User: The target is a response regulator receiver protein from Caballeronia.

Target sequence: MCVANKCQRWTSRDVFIGRRKPRILVVDDYIDAATAVAAYLQIEGATVKTANGCFEALRVVANWVPDVILLDIMMPEHDGFFTARALRRLSKDGFAIIAYTANDQDFVRSNGDAALFDGYCQKAISPTYLLGLMERLYSREAT

Starting nanobody, numbered sequentially along the chain: QVQLQESGGGLVQAGGSLRLSCAASGNLSSILAIGWYRQAPGKEREFVAAIFRDGYTDYADSVKGRFTISRDNAKNTVYLQMNSLKPEDTAVYYCASFPTEYWGQGTQVTVSS

Advisor: All structures and effects described here are computational predictions, evaluated at the binding interface rather than measured.

User: In the nanobody's CDR3, P99 rests against the target's L58 and A62. What does P99G do?

Advisor: The variant ranks far lower, and no reliable binding pose emerges. Glycine removes the nonpolar ring and makes the backbone more flexible, either of which could loosen the loop's hold. The starting design remains the baseline.

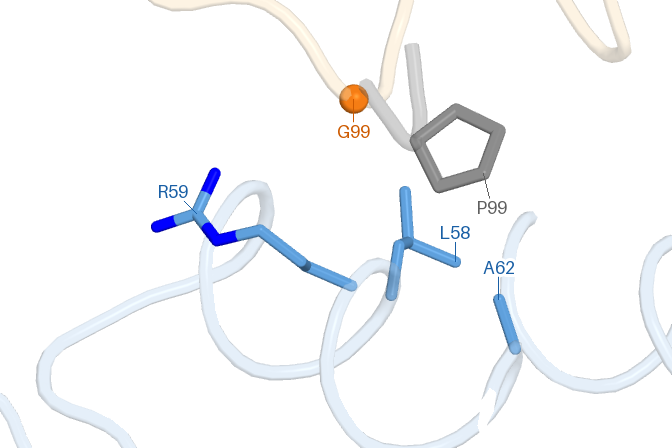
P99G overlaid on the baseline pose near target L58, R59 and A62, with the old side chain gray, the new one orange and target residues blue. Here and below, any dashes link polar atoms that lie close in one sampled model; a bond that most other predictions lack is treated as absent in the text.

User: What about L32D, Y56D and S97F together? L32 in CDR1 touches target L90, Y56 in CDR2 lies against R85 and R89, and S97 in CDR3 grazes F55.

Advisor: Predicted binding is much weaker, and the model cannot place the nanobody with confidence. A charge beside leucine, a lost aromatic ring and added bulk in CDR3 are all possible causes, but this variant cannot separate them.

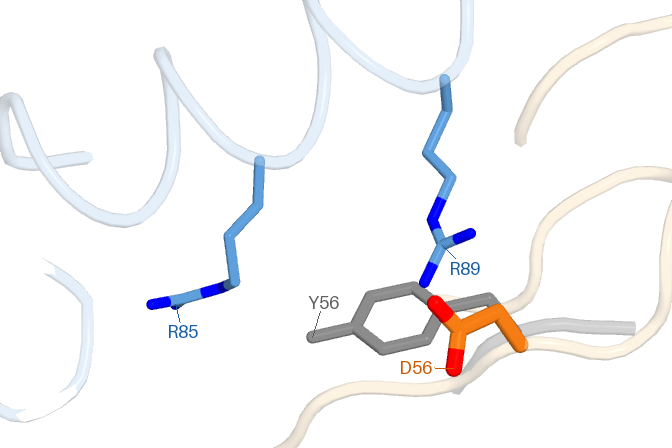
Y56D overlaid on the baseline pose, with target R85 and R89.

User: F98 in CDR3 sits against the target's F55 and L58. How does F98W fare?

Advisor: It ranks worse. Tryptophan keeps those contacts and also reaches F82, so the contacts alone don't explain the decline. The larger ring may fit the space less comfortably. F98 stays.

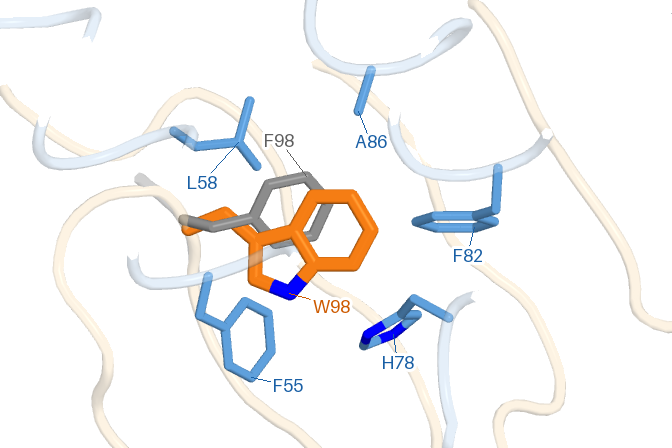
F98W with target F55, L58, H78, F82 and A86.

User: Back at P99, which touches target L58 and A62, what happens with P99I?

Advisor: This ranks better and becomes the baseline. Isoleucine retains L58 and A62 and adds R59 and L90. Nearby, the nanobody's L32 gains contact with L58, and F98 with H78. A branched nonpolar side chain probably suits this leucine-rich surface, supplying packing that glycine cannot.

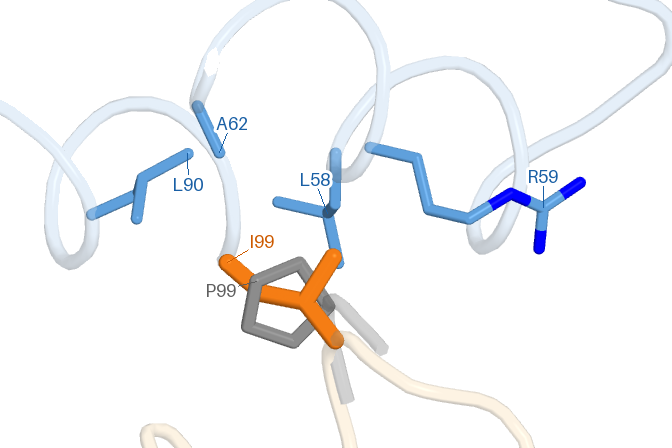
P99I with target L58, R59, A62 and L90.

User: Y56 now hydrogen-bonds to target R85 while lying against both R85 and R89. What about Y56D alone?

Advisor: It is predicted to be strongly deleterious, leaving no dependable pose, so Y56 stays. Aspartate might seem a natural partner for arginines, but it is short and lacks the flat face they can stack against. Its charge apparently cannot make up for the ring.

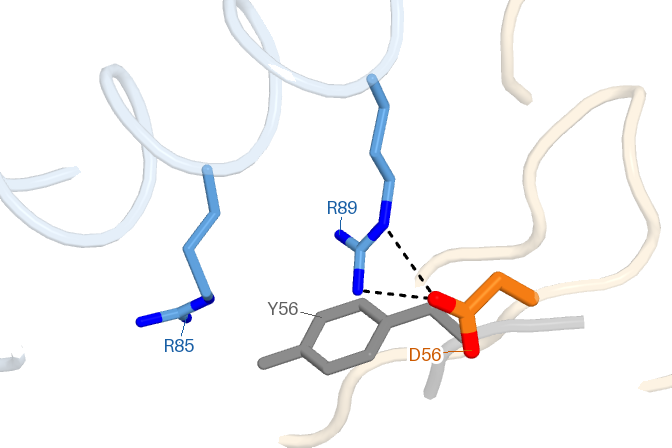
Y56D with target R85 and R89.

User: E101 in CDR3 touches target F55 and forms a salt bridge with R59. What is the effect of E101D?

Advisor: The variant ranks far below the baseline, and its placement is uncertain. Aspartate keeps the charge but is one carbon shorter, so it may be unable to reach R59 while staying against F55.

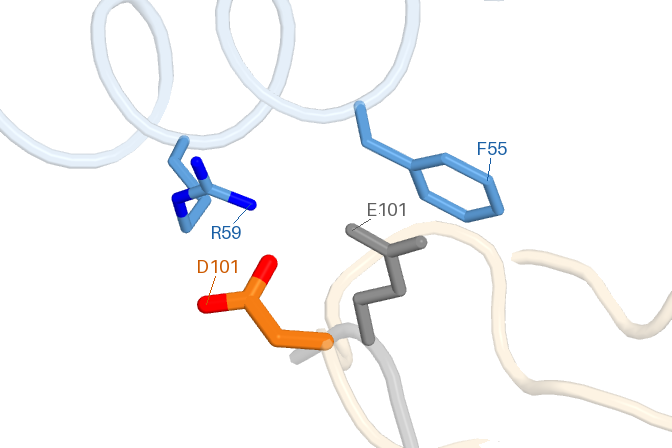
E101D overlaid on the baseline pose, with target F55 and R59.

User: In this baseline, F98 contacts target F55, L58, H78 and F82. What does F98A do?

Advisor: Predicted binding is far weaker, with no convincing pose. Trimming the ring to a methyl group probably leaves this largely hydrophobic patch uncovered, with nothing else in this design to fill the gap. F98 is kept.

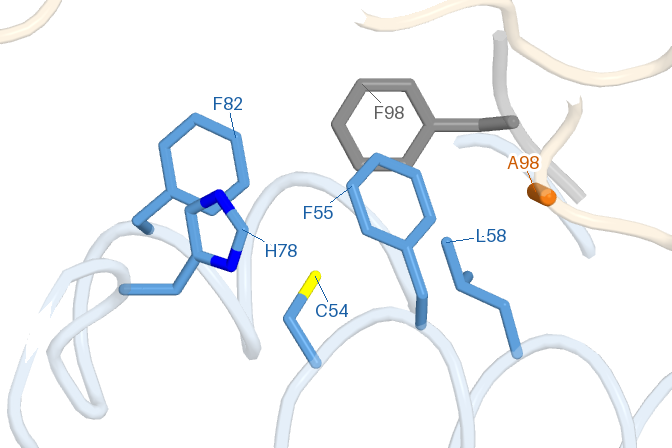
F98A with target C54, F55, L58, H78 and F82.

User: And E101L, replacing the glutamate that meets target F55 and pairs with R59?

Advisor: It ranks much worse, and the complex is not reliably modelled. Leucine could in principle pack against F55, but it cannot form a salt bridge. Taken with E101D, this suggests that the baseline depends on both the reach and the charge of glutamate.

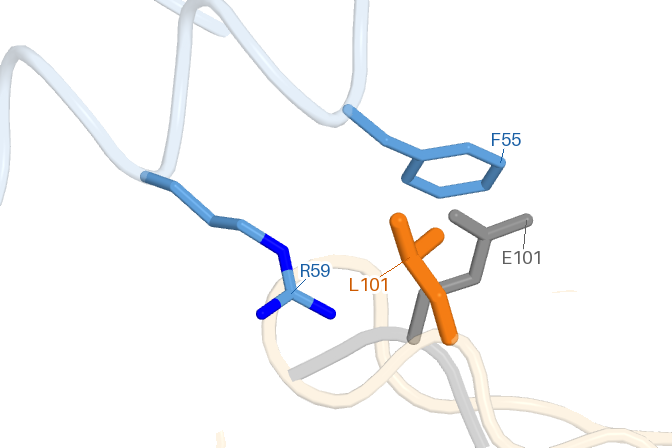
E101L with target F55 and R59.

User: Suppose D54E, Y56F and E101G are combined. D54 in CDR2 pairs with target R89, Y56 contacts R85 and R89 with a hydrogen bond to R85, and E101 meets F55 and R59.

Advisor: The combination ranks far lower and yields no trustworthy pose, so none of it is carried forward. Losing E101 is a plausible cause, given the other substitutions there, but the longer acid at 54 or the missing hydroxyl at 56 could contribute.

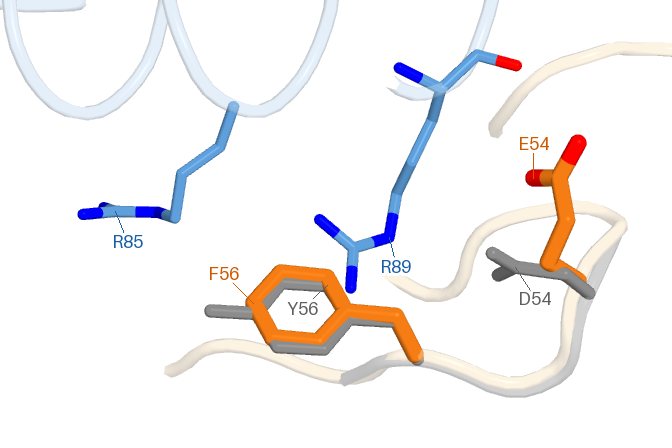
Y56F and D54E overlaid on the baseline pose, with target R85 and R89.

User: The nanobody's D58, in CDR2, touches target F82 and makes a salt bridge with R85. How does D58S compare?

Advisor: It is predicted to be highly deleterious, and the binding arrangement becomes uncertain. Serine is polar but uncharged, so the loss of the ion pair with R85 is the likely reason. D58 stays.

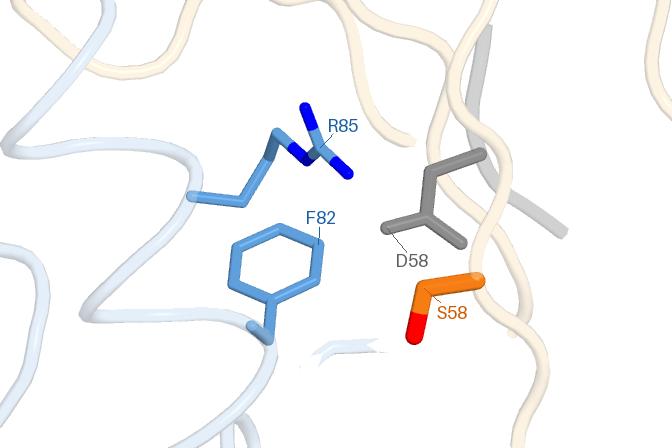
D58S with target F82 and R85.

User: A33 in CDR1 has no consistent contact with the target. What comes of A33F?

Advisor: Predicted binding is much stronger, and this variant becomes the baseline. The new ring lies against target F55, L58 and F82, probably filling hydrophobic space that alanine leaves empty.

The surrounding contacts shift as well. The nanobody's A96 now touches F55, and F98 meets R59, including through a backbone hydrogen bond. Meanwhile Y37 loses contact with target E77, F98 with H78, and I99 with R59.

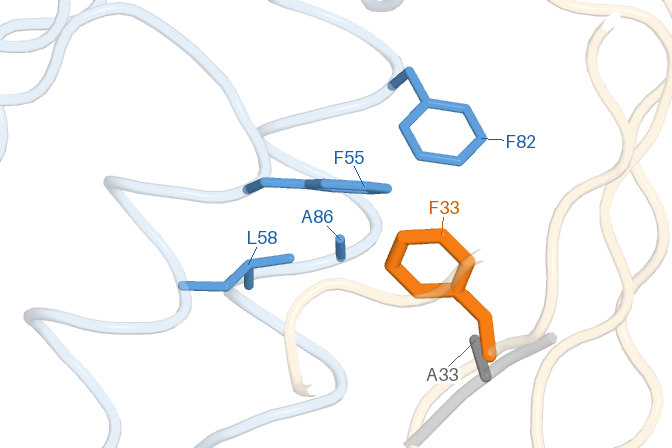
A33F with target F55, L58, F82 and A86.

User: D54 lies against target R89 and forms a salt bridge with it. What about D54N?

Advisor: That ranks far worse, with no well-supported pose. Asparagine is nearly the same size and shape as aspartate but is neutral, which suggests that R89 needs a charged partner here. D54 is retained.

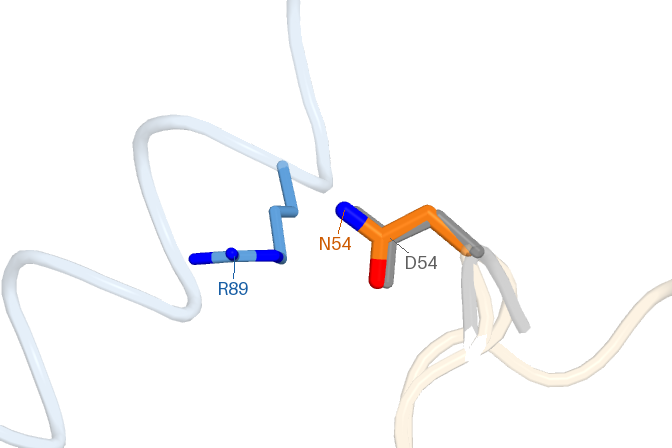
D54N overlaid on the baseline pose, with target R89.

User: L28 in CDR1 makes no lasting contact with the target. Does L28I change anything?

Advisor: It is predicted to be neutral. Isoleucine makes no lasting contact either, and exchanging similar nonpolar residues away from the interface would be expected to matter little. The baseline keeps L28.

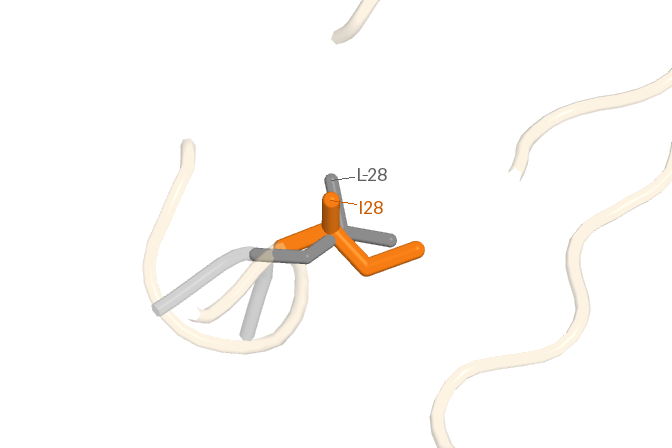
L28I, with no target residue close enough to be drawn.

User: S97 only brushes target F55. How does S97I rank?

Advisor: Much lower, so S97 stays. Isoleucine makes no stable target contact, the nanobody's A96 leaves F55, and the backbones of F98 and T100 lose their hydrogen bonds to R59. In exchange, Y37 regains E77, and E101 recovers its F55 contact and R59 salt bridge, both absent in this baseline. The bulkier, branched residue probably pushes CDR3 into a less favorable shape.

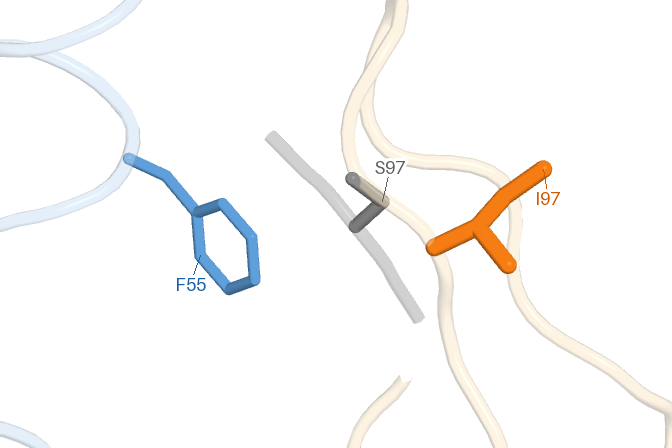
S97I with target F55.

User: What about L32D, F52Y and S97V together? L32 now contacts target L58, A86, R89 and L90, F52 in CDR2 contacts F82, A86 and R89, and S97 skims F55.

Advisor: Predicted binding is far weaker, no pose is convincing, and the baseline is unchanged. Aspartate would put a charge on a mostly nonpolar surface, tyrosine adds a hydroxyl in a packed spot, and valine is branched like the isoleucine tried at 97. Any of these could be responsible.

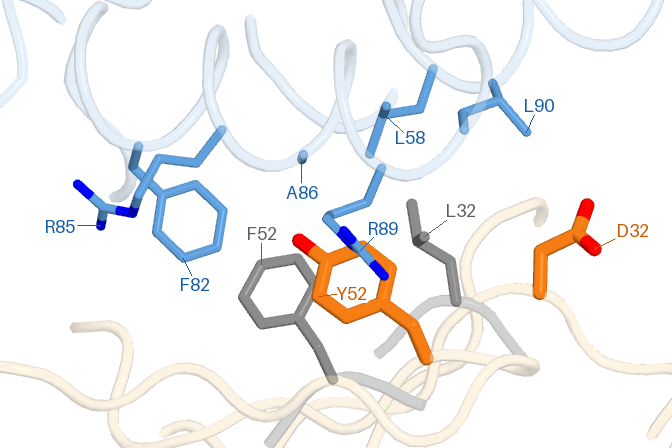
F52Y and L32D with target L58, F82, R85, A86, R89 and L90.

User: In this baseline, Y56 rests against target R85 and R89. What does Y56F do on its own?

Advisor: It ranks about the same, and the baseline keeps Y56. Phenylalanine preserves the contacts with both arginines. Set beside Y56D, this suggests that the ring matters and the hydroxyl is dispensable here.

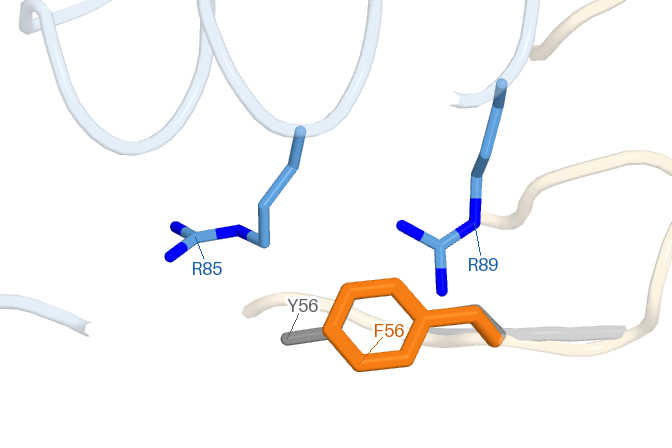
Y56F with target R85 and R89.

User: How do L28I, F98A and I99P fare together? L28 and I99 have no consistent target contact in this baseline, while F98 touches F55, L58 and R59 and hydrogen-bonds to R59 through its backbone.

Advisor: The variant ranks higher, and all three substitutions are carried forward. I28 stays off the interface, A98 touches only F55, and P99 settles against L58 and L90. The nanobody's Y37 regains E77 and E101 regains F55, while A96 leaves F55 and T100 loses its backbone hydrogen bond to R59.

F98A was strongly deleterious earlier, but F33 now covers much of the same patch, which may make the ring at 98 unnecessary and let CDR3 resettle. L28I was neutral alone, hinting that the gain lies in CDR3, though no single substitution can be credited.

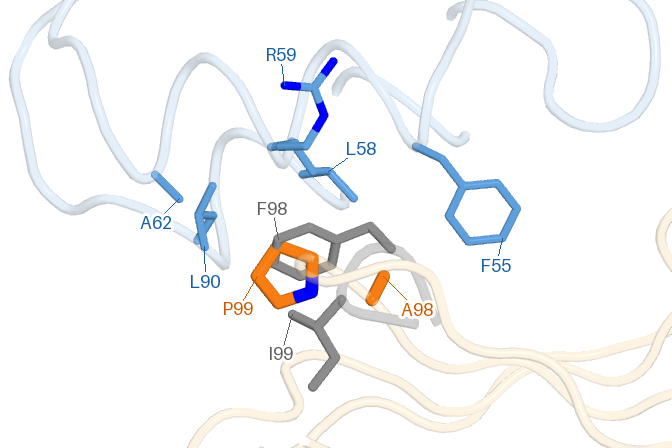
F98A and I99P with target F55, L58, R59, A62 and L90.

User: Which design ranks best overall?

Advisor: This last variant, which ranks far above the start and has a confidently predicted interface. It carries L28I, A33F and F98A, with position 99 back to its original proline.

Final sequence: QVQLQESGGGLVQAGGSLRLSCAASGNISSILFIGWYRQAPGKEREFVAAIFRDGYTDYADSVKGRFTISRDNAKNTVYLQMNSLKPEDTAVYYCASAPTEYWGQGTQVTVSS

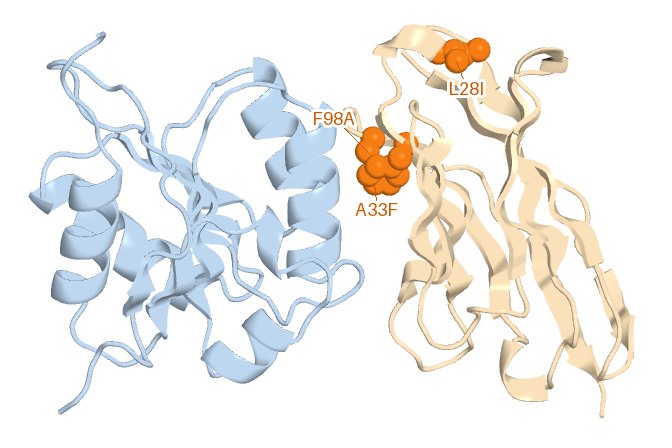
The final complex, with the target pale blue, the nanobody pale orange and the side chains that differ from the start shown as orange spheres.

User: So what does this target want from a binder?

Advisor: The predictions favor nonpolar coverage of the target's helical patch at F55, L58, F82, A86 and L90. Phenylalanine at nanobody position 33 gives the largest gain from a single substitution, and it works alongside L32, F52 and P99. With F33 and P99 present, position 98 can be small, whereas without F33 the phenylalanine at 98 is favored over both alanine and tryptophan. Position 99 suits proline or isoleucine, depending on its neighbors.

The target's R85 and R89 favor acidic partners, D58 and D54 respectively, with an aromatic ring at 56 lying against both arginines. Glutamate is favored at 101, although that evidence predates F33 and the final design lacks its salt bridge with R59.

The nanobody's framework also contributes: Y37 hydrogen-bonds to H78, R45 pairs with E77, F47 lies against H78 and F82, and W103 meets F55. These positions were not varied, so their preferences are unknown.

The predictions argue against neutralizing D54 or D58, exchanging the ring at 56 for aspartate, shortening or neutralizing E101, putting glycine at 99, and replacing the small S97 with a bulky residue such as isoleucine.